# Antibody substitutions at a helical site on a MafI family immunity protein

A tryptophan projecting from a helix, with a glutamate about two turns further along, marked the site that an antibody Fv occupied on this target, a MafI family immunity protein from Bradyrhizobium. All structures and binding outcomes described here were computed rather than measured.

Target sequence: MAIDRAVLWRQLKEGLTHLLDSMAPQLAAEDRKLVMEFIDNREFGLALEWLHSVIAEKNLRPSASEASEIQRLAALMHIELP

Starting heavy and light chains: VH: EVQLQQSGAELVKPGASVKLSCTASGFSIGNVFMHWVKQRPEQGLEWIGRILSLINNIKYDPKFQGKATITADTSSNTAYLQLSSLTSEDTAVYYCARFQQDSYWGQGTTLTVSS VL: DIVLTQSQKFMSTSVGDRVSVTCKASQNVGNFLAWYQQKPGQSPKALIYSASNRYSGVPDRFTGSGSGTDFTLTISNVQSEDLAEYFCQQDYSDTYTFGGGTKLEIK

This is the structural model for those sequences.
């Protein structure tokens, strides 16, 4: 019934950290720091929502694989991204 | 069509407070950064701060810390700027704005602080 | 705060000319710099994002260039409707700042 919480959290942490590292060349230092802070505090939903909002706000251009990973992580957390 | 509709001009006395509003149409304010900007003729544009309502994250320029309070009400799709302890230095046009991918600015609200 | 300096407060030009508006940042902001146009009596309108990219609907006579600390908005073939004030703005920091503005007058 329920997904193993430890497995889910590991998937989210690994996915979000990899996504953040991949996008780092496009991110301002303050945005990277804040997203990493959310990840470190297990605020995975906030991490993804902040990153997604910053991408739109600052006209960043994620690769196709980065965009797909954003959607996959959103699905894992049951988050609708606009 | 995306629009930001701001509240009407305000004439207020020094020492009072005022709350300006910015109602969005064509998008939800909850998951975008909503910004407030002050403009005086000789001072140009000054960024006041912004809110991301989705996570209740608010940031102010240090010059406006304690002067400005930014809030939002997602149910009415409205962002607010409250200014306290008004002085003549607060006389300005105030804009709300969204910068995300397309830039949209409200029409501006003129605030006059006069005794 | 990151200070943006537009050293020319006023510029005067003629239709058909080329004019350049400069912006200098007090620290390296990468390409996190935008340009805005504000016509008399109107709200600001975005022209350029990420130093050099035009927003949709912005004429290609508007060109942004530079990176790091030195940025330029170039208006080629100036038109009478380009009478406006032009601002740079940085979004490198989570505390945004604007340049002081450059008022372009058309003779």
């Amino acid at each position: 019934m329920a997904i193993d919480r430890a497995v889910l959290w590991r998937q989210l942490k690994e996915g979000l950290t990899h996504l953040l590292d991949s996008m780092a060349p496009q991110l301002a230092a303050e945005d990277r720091k804040l997203v990493m802070e959310f990840i470190d505090n297990r605020e995975f939903g906030l991490a993804l929502e902040w990153l997604h909002s910053v991408i739109a706000e600052k006209n960043l251009r994620p690769s196709a694989s980065e965009a797909s990973e954003i959607q996959r992580l959103a699905a894992l957390m049951h988050i609708e991204l606009p | 069509e995306v629009q930001l509709q701001q509240s009407g001009a305000e004439l207020v006395k020094p020492g009072a407070s005022v709350k300006l509003s910015c109602t969005a149409s064509g998008f939800s304010i909850g998951n975008v950064f909503m910004h407030w900007v002050k403009q005086r003729p000789e001072q140009g544009l000054e960024w006041i701060g912004r809110i991301l309502s989705l996570i209740n994250n608010i940031k102010y320029d240090p010059k406006f810390q304690g002067k400005a309070t930014i809030t939002a009400d997602t149910s009415s799709n409205t962002a607010y700027l409250q200014l306290s302890s008004l002085t003549s230095e607060d006389t300005a046009v105030y804009y709300c704005a969204r910068f995300q991918q397309d830039s949209y600015w409200g029409q501006g609200t003129t605030l006059t602080v006069s005794s | 705060d990151i200070v943006l300096t537009q050293s020319q407060k006023f510029m005067s030009t003629s239709v058909g000319d080329r004019v350049s508006v400069t912006c200098k940042a007090s620290q390296n902001v990468g390409n996190f710099l935008a340009w805005y146009q504000q016509k008399p009596g109107q709200s600001p309108k975005a022209l350029i994002y990420s130093a050099s990219n035009r927003y949709s609907g912005v004429p290609d006579r508007f060109t942004g260039s530079g990176s790091g600390t030195d940025f330029t908005l170039t208006i080629s073939n100036v038109q009478s409707e380009d009478l406006a004030e032009y601002f740079c703005q940085q979004d490198y920091s989570d505390t945004y700042t604007f340049g002081g503005g450059t008022k372009l007058e058309i003779k």

Numbering is sequential along each chain, and binder residues are labelled heavy or light. Initially, heavy CDR-H1 and CDR-H2 covered target W50, heavy H35 and light Y96 hydrogen-bonded to target E57, and light CDR-L3 reached target A28, E30 and K58. Each round modified the working design, meaning the best one so far, and was compared with it.

## Heavy F33W

Heavy F33, in CDR-H1, lay against target W50, S53, V54 and E57. The F33W variant was predicted to be a far weaker binder than the working design and was dropped. It had no reliable pose, so its contacts were unknown. The larger indole may have been hard to accommodate with the rest of the loop unchanged.

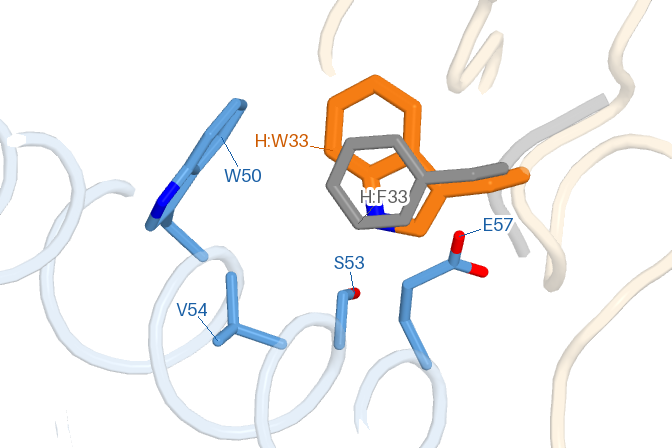
Heavy F33W laid onto the earlier pose, with the old side chain gray, the new one orange and target W50, S53, V54 and E57 blue. These views use one predicted model apiece and draw its polar contacts as dashes; the discussion ignores those that don't recur across predictions.

## Light Y96W

Light Y96, in CDR-L3, hydrogen-bonded to target E57. Computed affinity following Y96W was much lower, and the variant was discarded. No dependable complex emerged. Tryptophan can donate a hydrogen bond, but its ring nitrogen probably could not stand in for the hydroxyl at the tip of tyrosine.

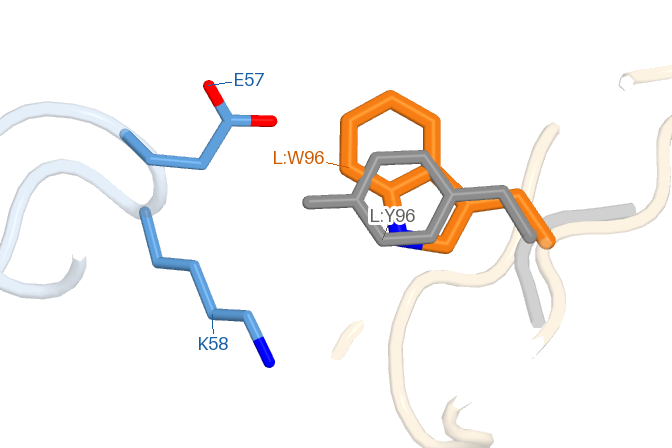
Light Y96W superposed on the earlier pose, beside target E57 and K58.

## Heavy Q101Y

Heavy Q101, in CDR-H3, only grazed target A56 and N59. Taken alone, Q101Y was expected to bind far less tightly than the working design and was not kept. Its placement on the target was uncertain. The marginal contacts of glutamine did not explain this, although a rigid ring may have crowded the short loop.

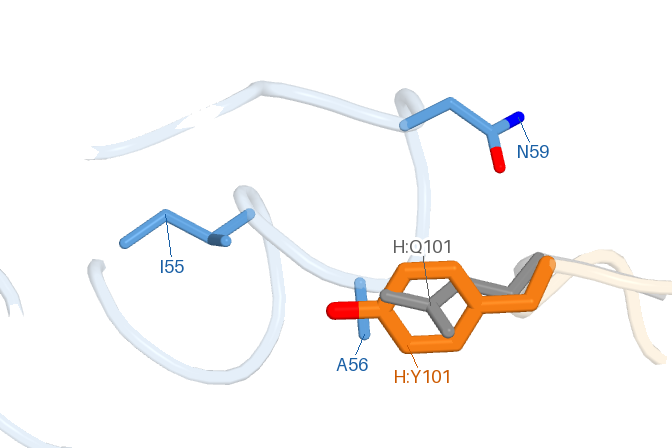
Heavy Q101Y laid onto the earlier pose, near target I55, A56 and N59.

## Heavy L52S and light S93Y

Heavy L52, in CDR-H2, rested on target W50 and S53, while light S93, in CDR-L3, brushed target E30. With L52S and S93Y in place, the binder was predicted to bind much more loosely, and neither was retained. The complex could not be modelled with confidence. Lost hydrophobic cover over target W50 and added bulk near target E30 were both plausible causes.

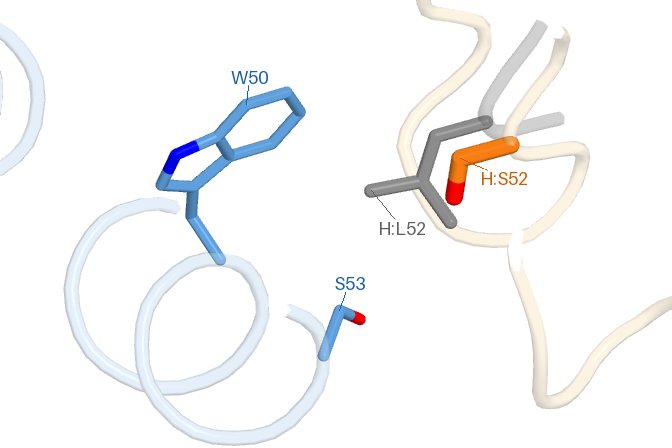
Heavy L52S beside target W50 and S53.

## Light Y55G

Light Y55, in CDR-L2, made only glancing contact with target N59. Benchmarked against the working design, Y55G ranked about equally for predicted binding, and the tyrosine stayed. Glycine made no consistent target contact, and light F32 lost its packing on target L27. Both contacts were apparently peripheral.

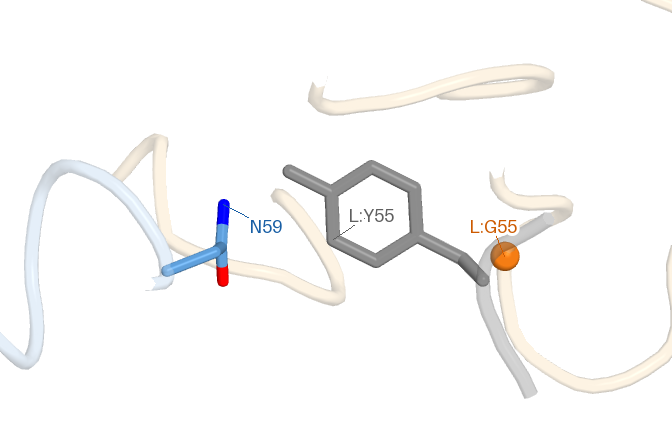
Light Y55G near target N59.

## Heavy F33W and light F32I

Heavy F33 covered target W50, S53, V54 and E57, and light F32, in CDR-L1, lay against target L27, A28 and K58. Carrying F33W and F32I, the binder was predicted to bind far worse than the working design, and the pair was rejected. No convincing pose was found. F33W had already done this alone, so the round revealed little about the isoleucine.

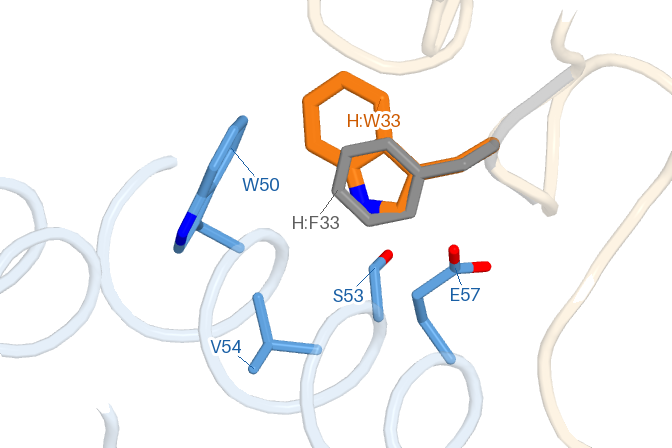
Heavy F33W superposed on the earlier pose, with target W50, S53, V54 and E57.

## Light Y96N

Y96N placed a short amide where light Y96 hydrogen-bonded to target E57. The variant was modelled as a far weaker binder than the working design and was set aside. It lacked a trustworthy pose. Together with Y96W, this suggested that a hydrogen-bond donor was not enough, and that tyrosine's reach and shape mattered.

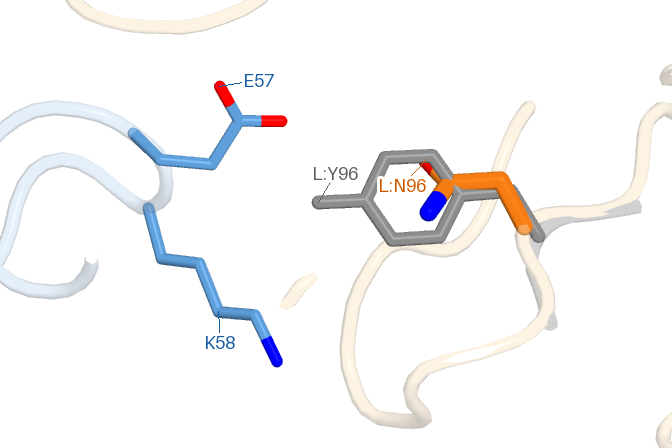
Light Y96N laid onto the earlier pose, beside target E57 and K58.

## Heavy L54I and Q100K

Heavy L54, in CDR-H2, contacted target E49, and heavy Q100, in CDR-H3, sat against target A56 and E57. Predicted affinity following L54I and Q100K fell sharply, and both were dropped. The binding mode was unresolved. Lysine might have paired with target E57, but it also brought positive charge near target K58, and isoleucine's branching could have strained CDR-H2. The two effects could not be separated.

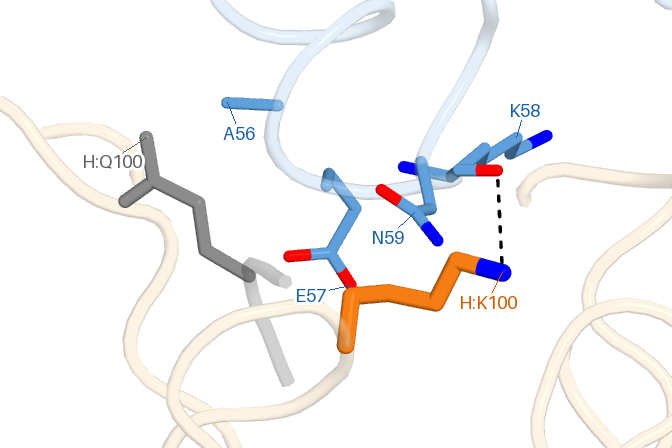
Heavy Q100K near target A56, E57, K58 and N59.

## Heavy N31G and F33W

Both substitutions fell in CDR-H1, where heavy N31 touched target P82 and heavy F33 lay on target W50, S53, V54 and E57. Taken together, N31G and F33W were expected to bind more tightly, and the variant became the working design.

Heavy W33 kept the phenylalanine's contacts, reached target K58 and hydrogen-bonded to target S53, as an indole can and a phenyl ring cannot. Heavy G31 only skimmed target P82, and heavy L52 lost contact with target S53. Since F33W alone had fared poorly, glycine probably supplied the room or flexibility that the indole needed. N31G was never tested alone, so its independent contribution was unknown.

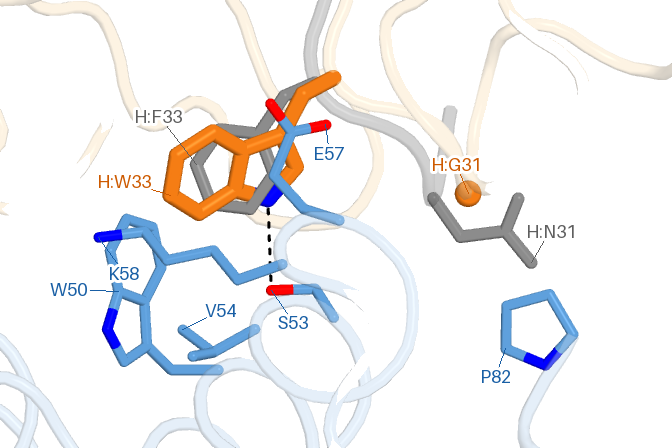
Heavy F33W and N31G with target W50, S53, V54, E57, K58 and P82.

## Heavy W33A and light D91S

Heavy W33 spanned the target helix from W50 to K58 and hydrogen-bonded to target S53. Light D91, in CDR-L3, lay against target K58 and formed a backbone hydrogen bond with it. With W33A and D91S introduced, the binder was predicted to hold the target far more loosely, and the pair was discarded. No reliable pose remained. Removing the indole was the larger change, but this round could not apportion the loss.

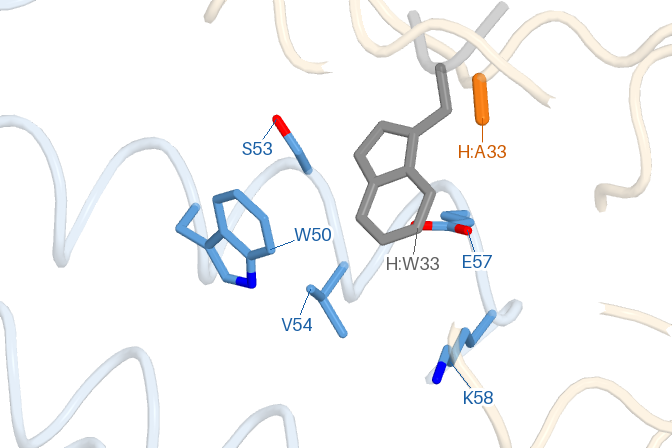
Heavy W33A facing target W50, S53, V54, E57 and K58.

## Light D94S

Light D94, in CDR-L3, made a backbone hydrogen bond to target E30. Benchmarked against the working design, D94S ranked higher for predicted binding and was carried forward. Serine preserved the backbone bond and added a side-chain hydrogen bond to the same glutamate. The gain probably came from exchanging a carboxylate that repelled target E30 for a hydroxyl that could donate to it.

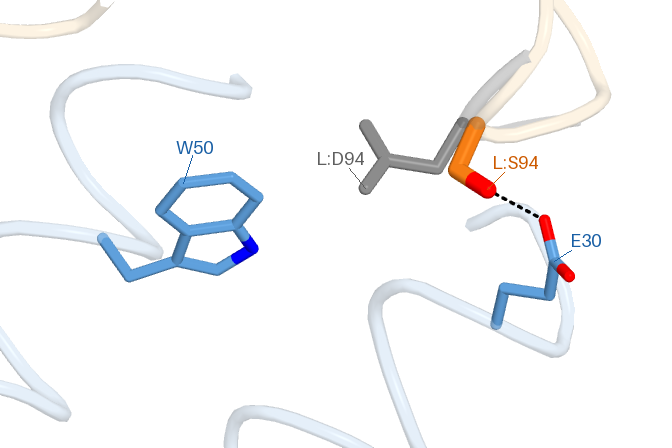
Light D94S with target E30 and W50.

## Heavy W33A

Heavy W33 now rested on target W50, S53, V54 and E57, still hydrogen-bonded to target S53. Carrying W33A alone, the binder was predicted to bind far worse than the working design, so tryptophan stayed. The variant could not be placed confidently. A methyl group presumably left this stretch of helix uncovered, which would also have sufficed to explain the loss when W33A was paired with light D91S.

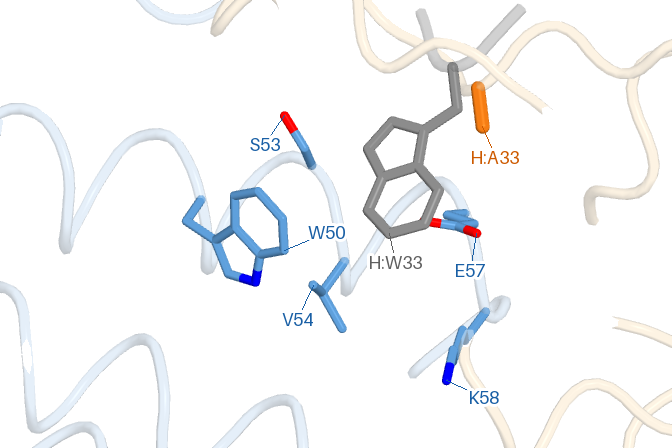
Heavy W33A opposite target W50, S53, V54, E57 and K58.

## Light S93D

Light S93 made only slight contact with target E30. The S93D variant was computed to be a much weaker binder than the working design and was rejected. It gave no dependable pose. Repulsion from target E30 was a likely cause, although the earlier variant containing S93Y left open that this position simply needed a small residue.

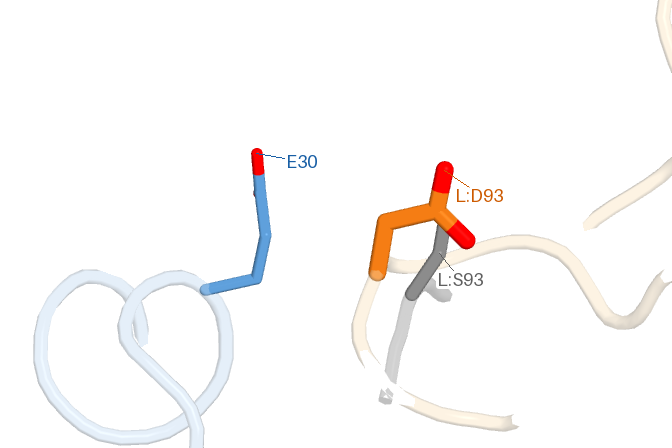
Light S93D near target E30.

## Heavy N57D

Heavy N57, in CDR-H2, lay against target W50. Predicted affinity following N57D was far lower, and asparagine was retained. The modelled complex was unreliable. Because the two side chains are nearly the same size, the likely cost was a negative charge partly buried against the target's indole.

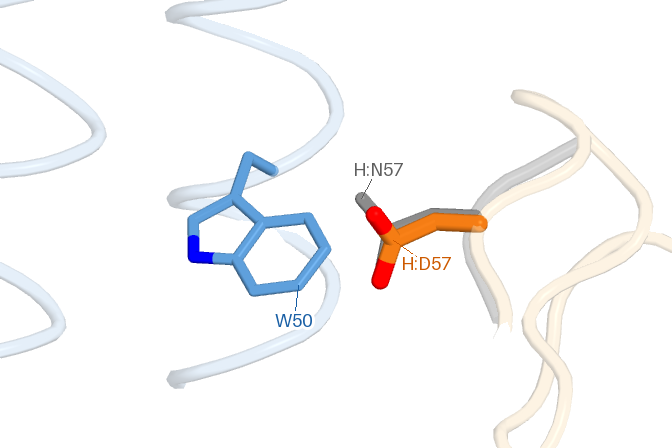
Heavy N57D beside target W50.

## Light Y92L

Light Y92, in CDR-L3, rested on target A28. Taken alone, Y92L was expected to bind much less tightly than the working design and was not adopted. No credible pose was obtained. The modest original contact did not fully explain the result, but a flat ring may have covered this target loop, or supported CDR-L3, in a way leucine could not.

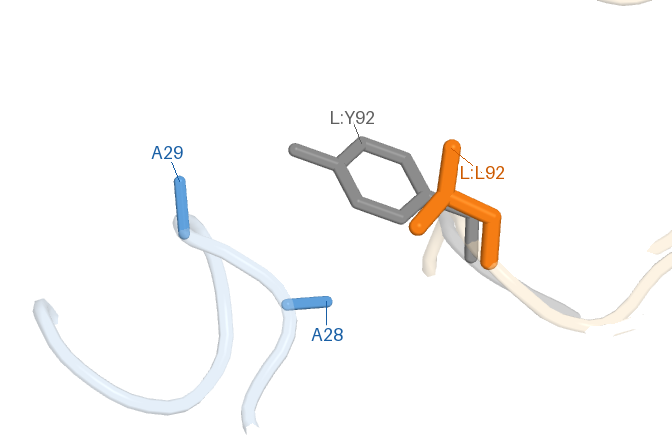
Light Y92L near target A28 and A29.

## Light D91S

In the working design, light D91 engaged target K58 through a backbone hydrogen bond. With D91S alone, the binder was predicted to bind more tightly, and this became the working design. The backbone bond persisted, light Y92 gained a hydrogen bond to the backbone of target A29, and heavy Q101 lost a backbone hydrogen bond with target N59.

Although it sat near a lysine, the aspartate had shown no salt bridge. A small neutral residue may have let CDR-L3 settle more closely while removing negative charge near target E57.

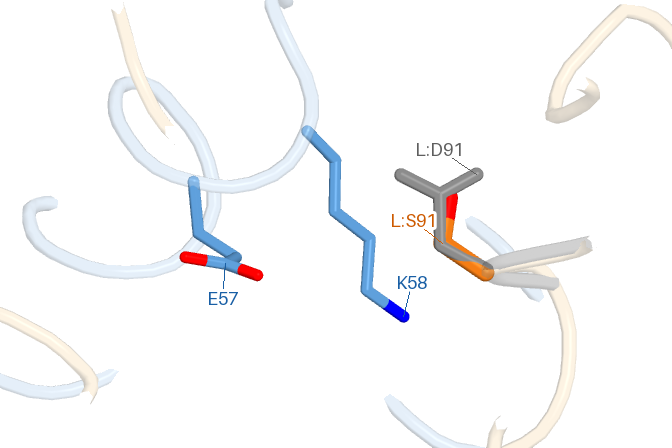
Light D91S with target E57 and K58.

## Heavy W33M and N57Y

Heavy W33 covered target W50, S53, V54 and E57 and hydrogen-bonded to target S53, while heavy N57 touched target W50. Benchmarked against the working design, the W33M and N57Y variant ranked about equally for predicted binding and did not replace it.

Methionine kept the packing but not the hydrogen bond, and tyrosine contacted target L34 as well as W50. Heavy L52 regained target S53, heavy I55 reached target F38, and heavy Q101 recovered its backbone bond with target N59. Light F32 lost target L60, and light Y92 lost its bond to target A29. Broader hydrophobic contact may have offset the losses, though neither substitution was tested alone.

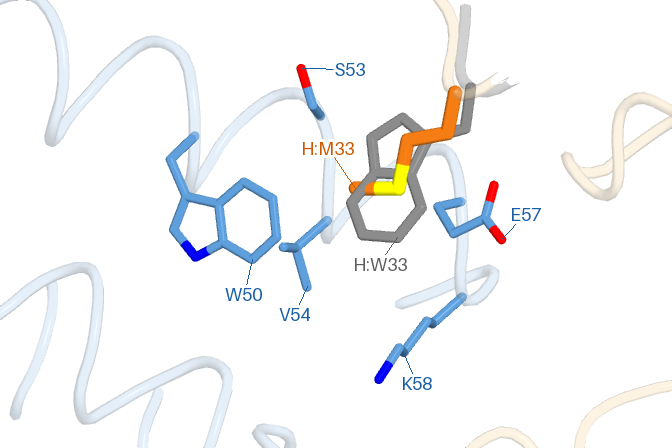
Heavy W33M against target W50, S53, V54, E57 and K58.

## The resulting design

The best design carried heavy N31G and F33W with light D91S and D94S. It was predicted to bind far better than the starting Fv, with a confidently modelled interface.

Final heavy and light chains: VH: EVQLQQSGAELVKPGASVKLSCTASGFSIGGVWMHWVKQRPEQGLEWIGRILSLINNIKYDPKFQGKATITADTSSNTAYLQLSSLTSEDTAVYYCARFQQDSYWGQGTTLTVSS VL: DIVLTQSQKFMSTSVGDRVSVTCKASQNVGNFLAWYQQKPGQSPKALIYSASNRYSGVPDRFTGSGSGTDFTLTISNVQSEDLAEYFCQQSYSSTYTFGGGTKLEIK

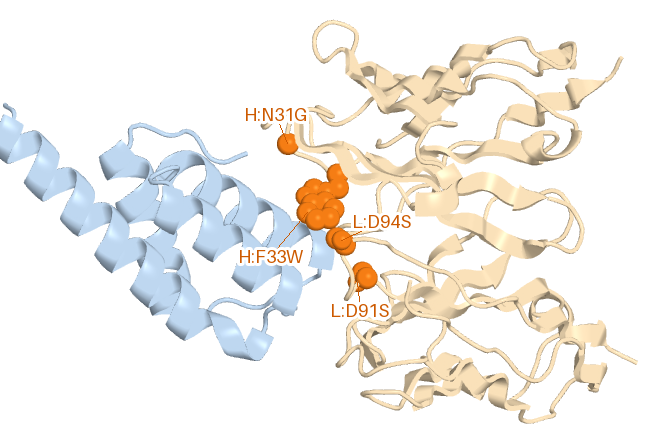
The final complex, with the target pale blue, the binder pale orange and side chains that differ from the start as orange spheres.

## What the target wants from a binder

The predictions favored a large hydrophobic side chain at heavy 33, spanning target W50, S53, V54 and E57. Tryptophan added a hydrogen bond but helped only alongside heavy G31. Methionine was comparable when paired with heavy Y57, whereas alanine was strongly disfavored. Heavy L52, I55 and an uncharged residue at heavy 57 completed the cover over target W50.

At target E57, the models favored tyrosine at light 96, bonding alongside heavy H35. In CDR-L3 they favored small neutral serines at light 91, 93 and 94, with tyrosine at light 92 against target A28 and A29. The light Y55 side chain appeared dispensable.

The predictions argued against aspartate at light 91, 93 or 94 or at heavy 57, against tyrosine at heavy 101, and against exchanging light Y92 for leucine or light Y96 for tryptophan or asparagine. Overall, they favored hydrophobic cover on the target's helix and neutral hydrogen-bond donors facing its glutamates.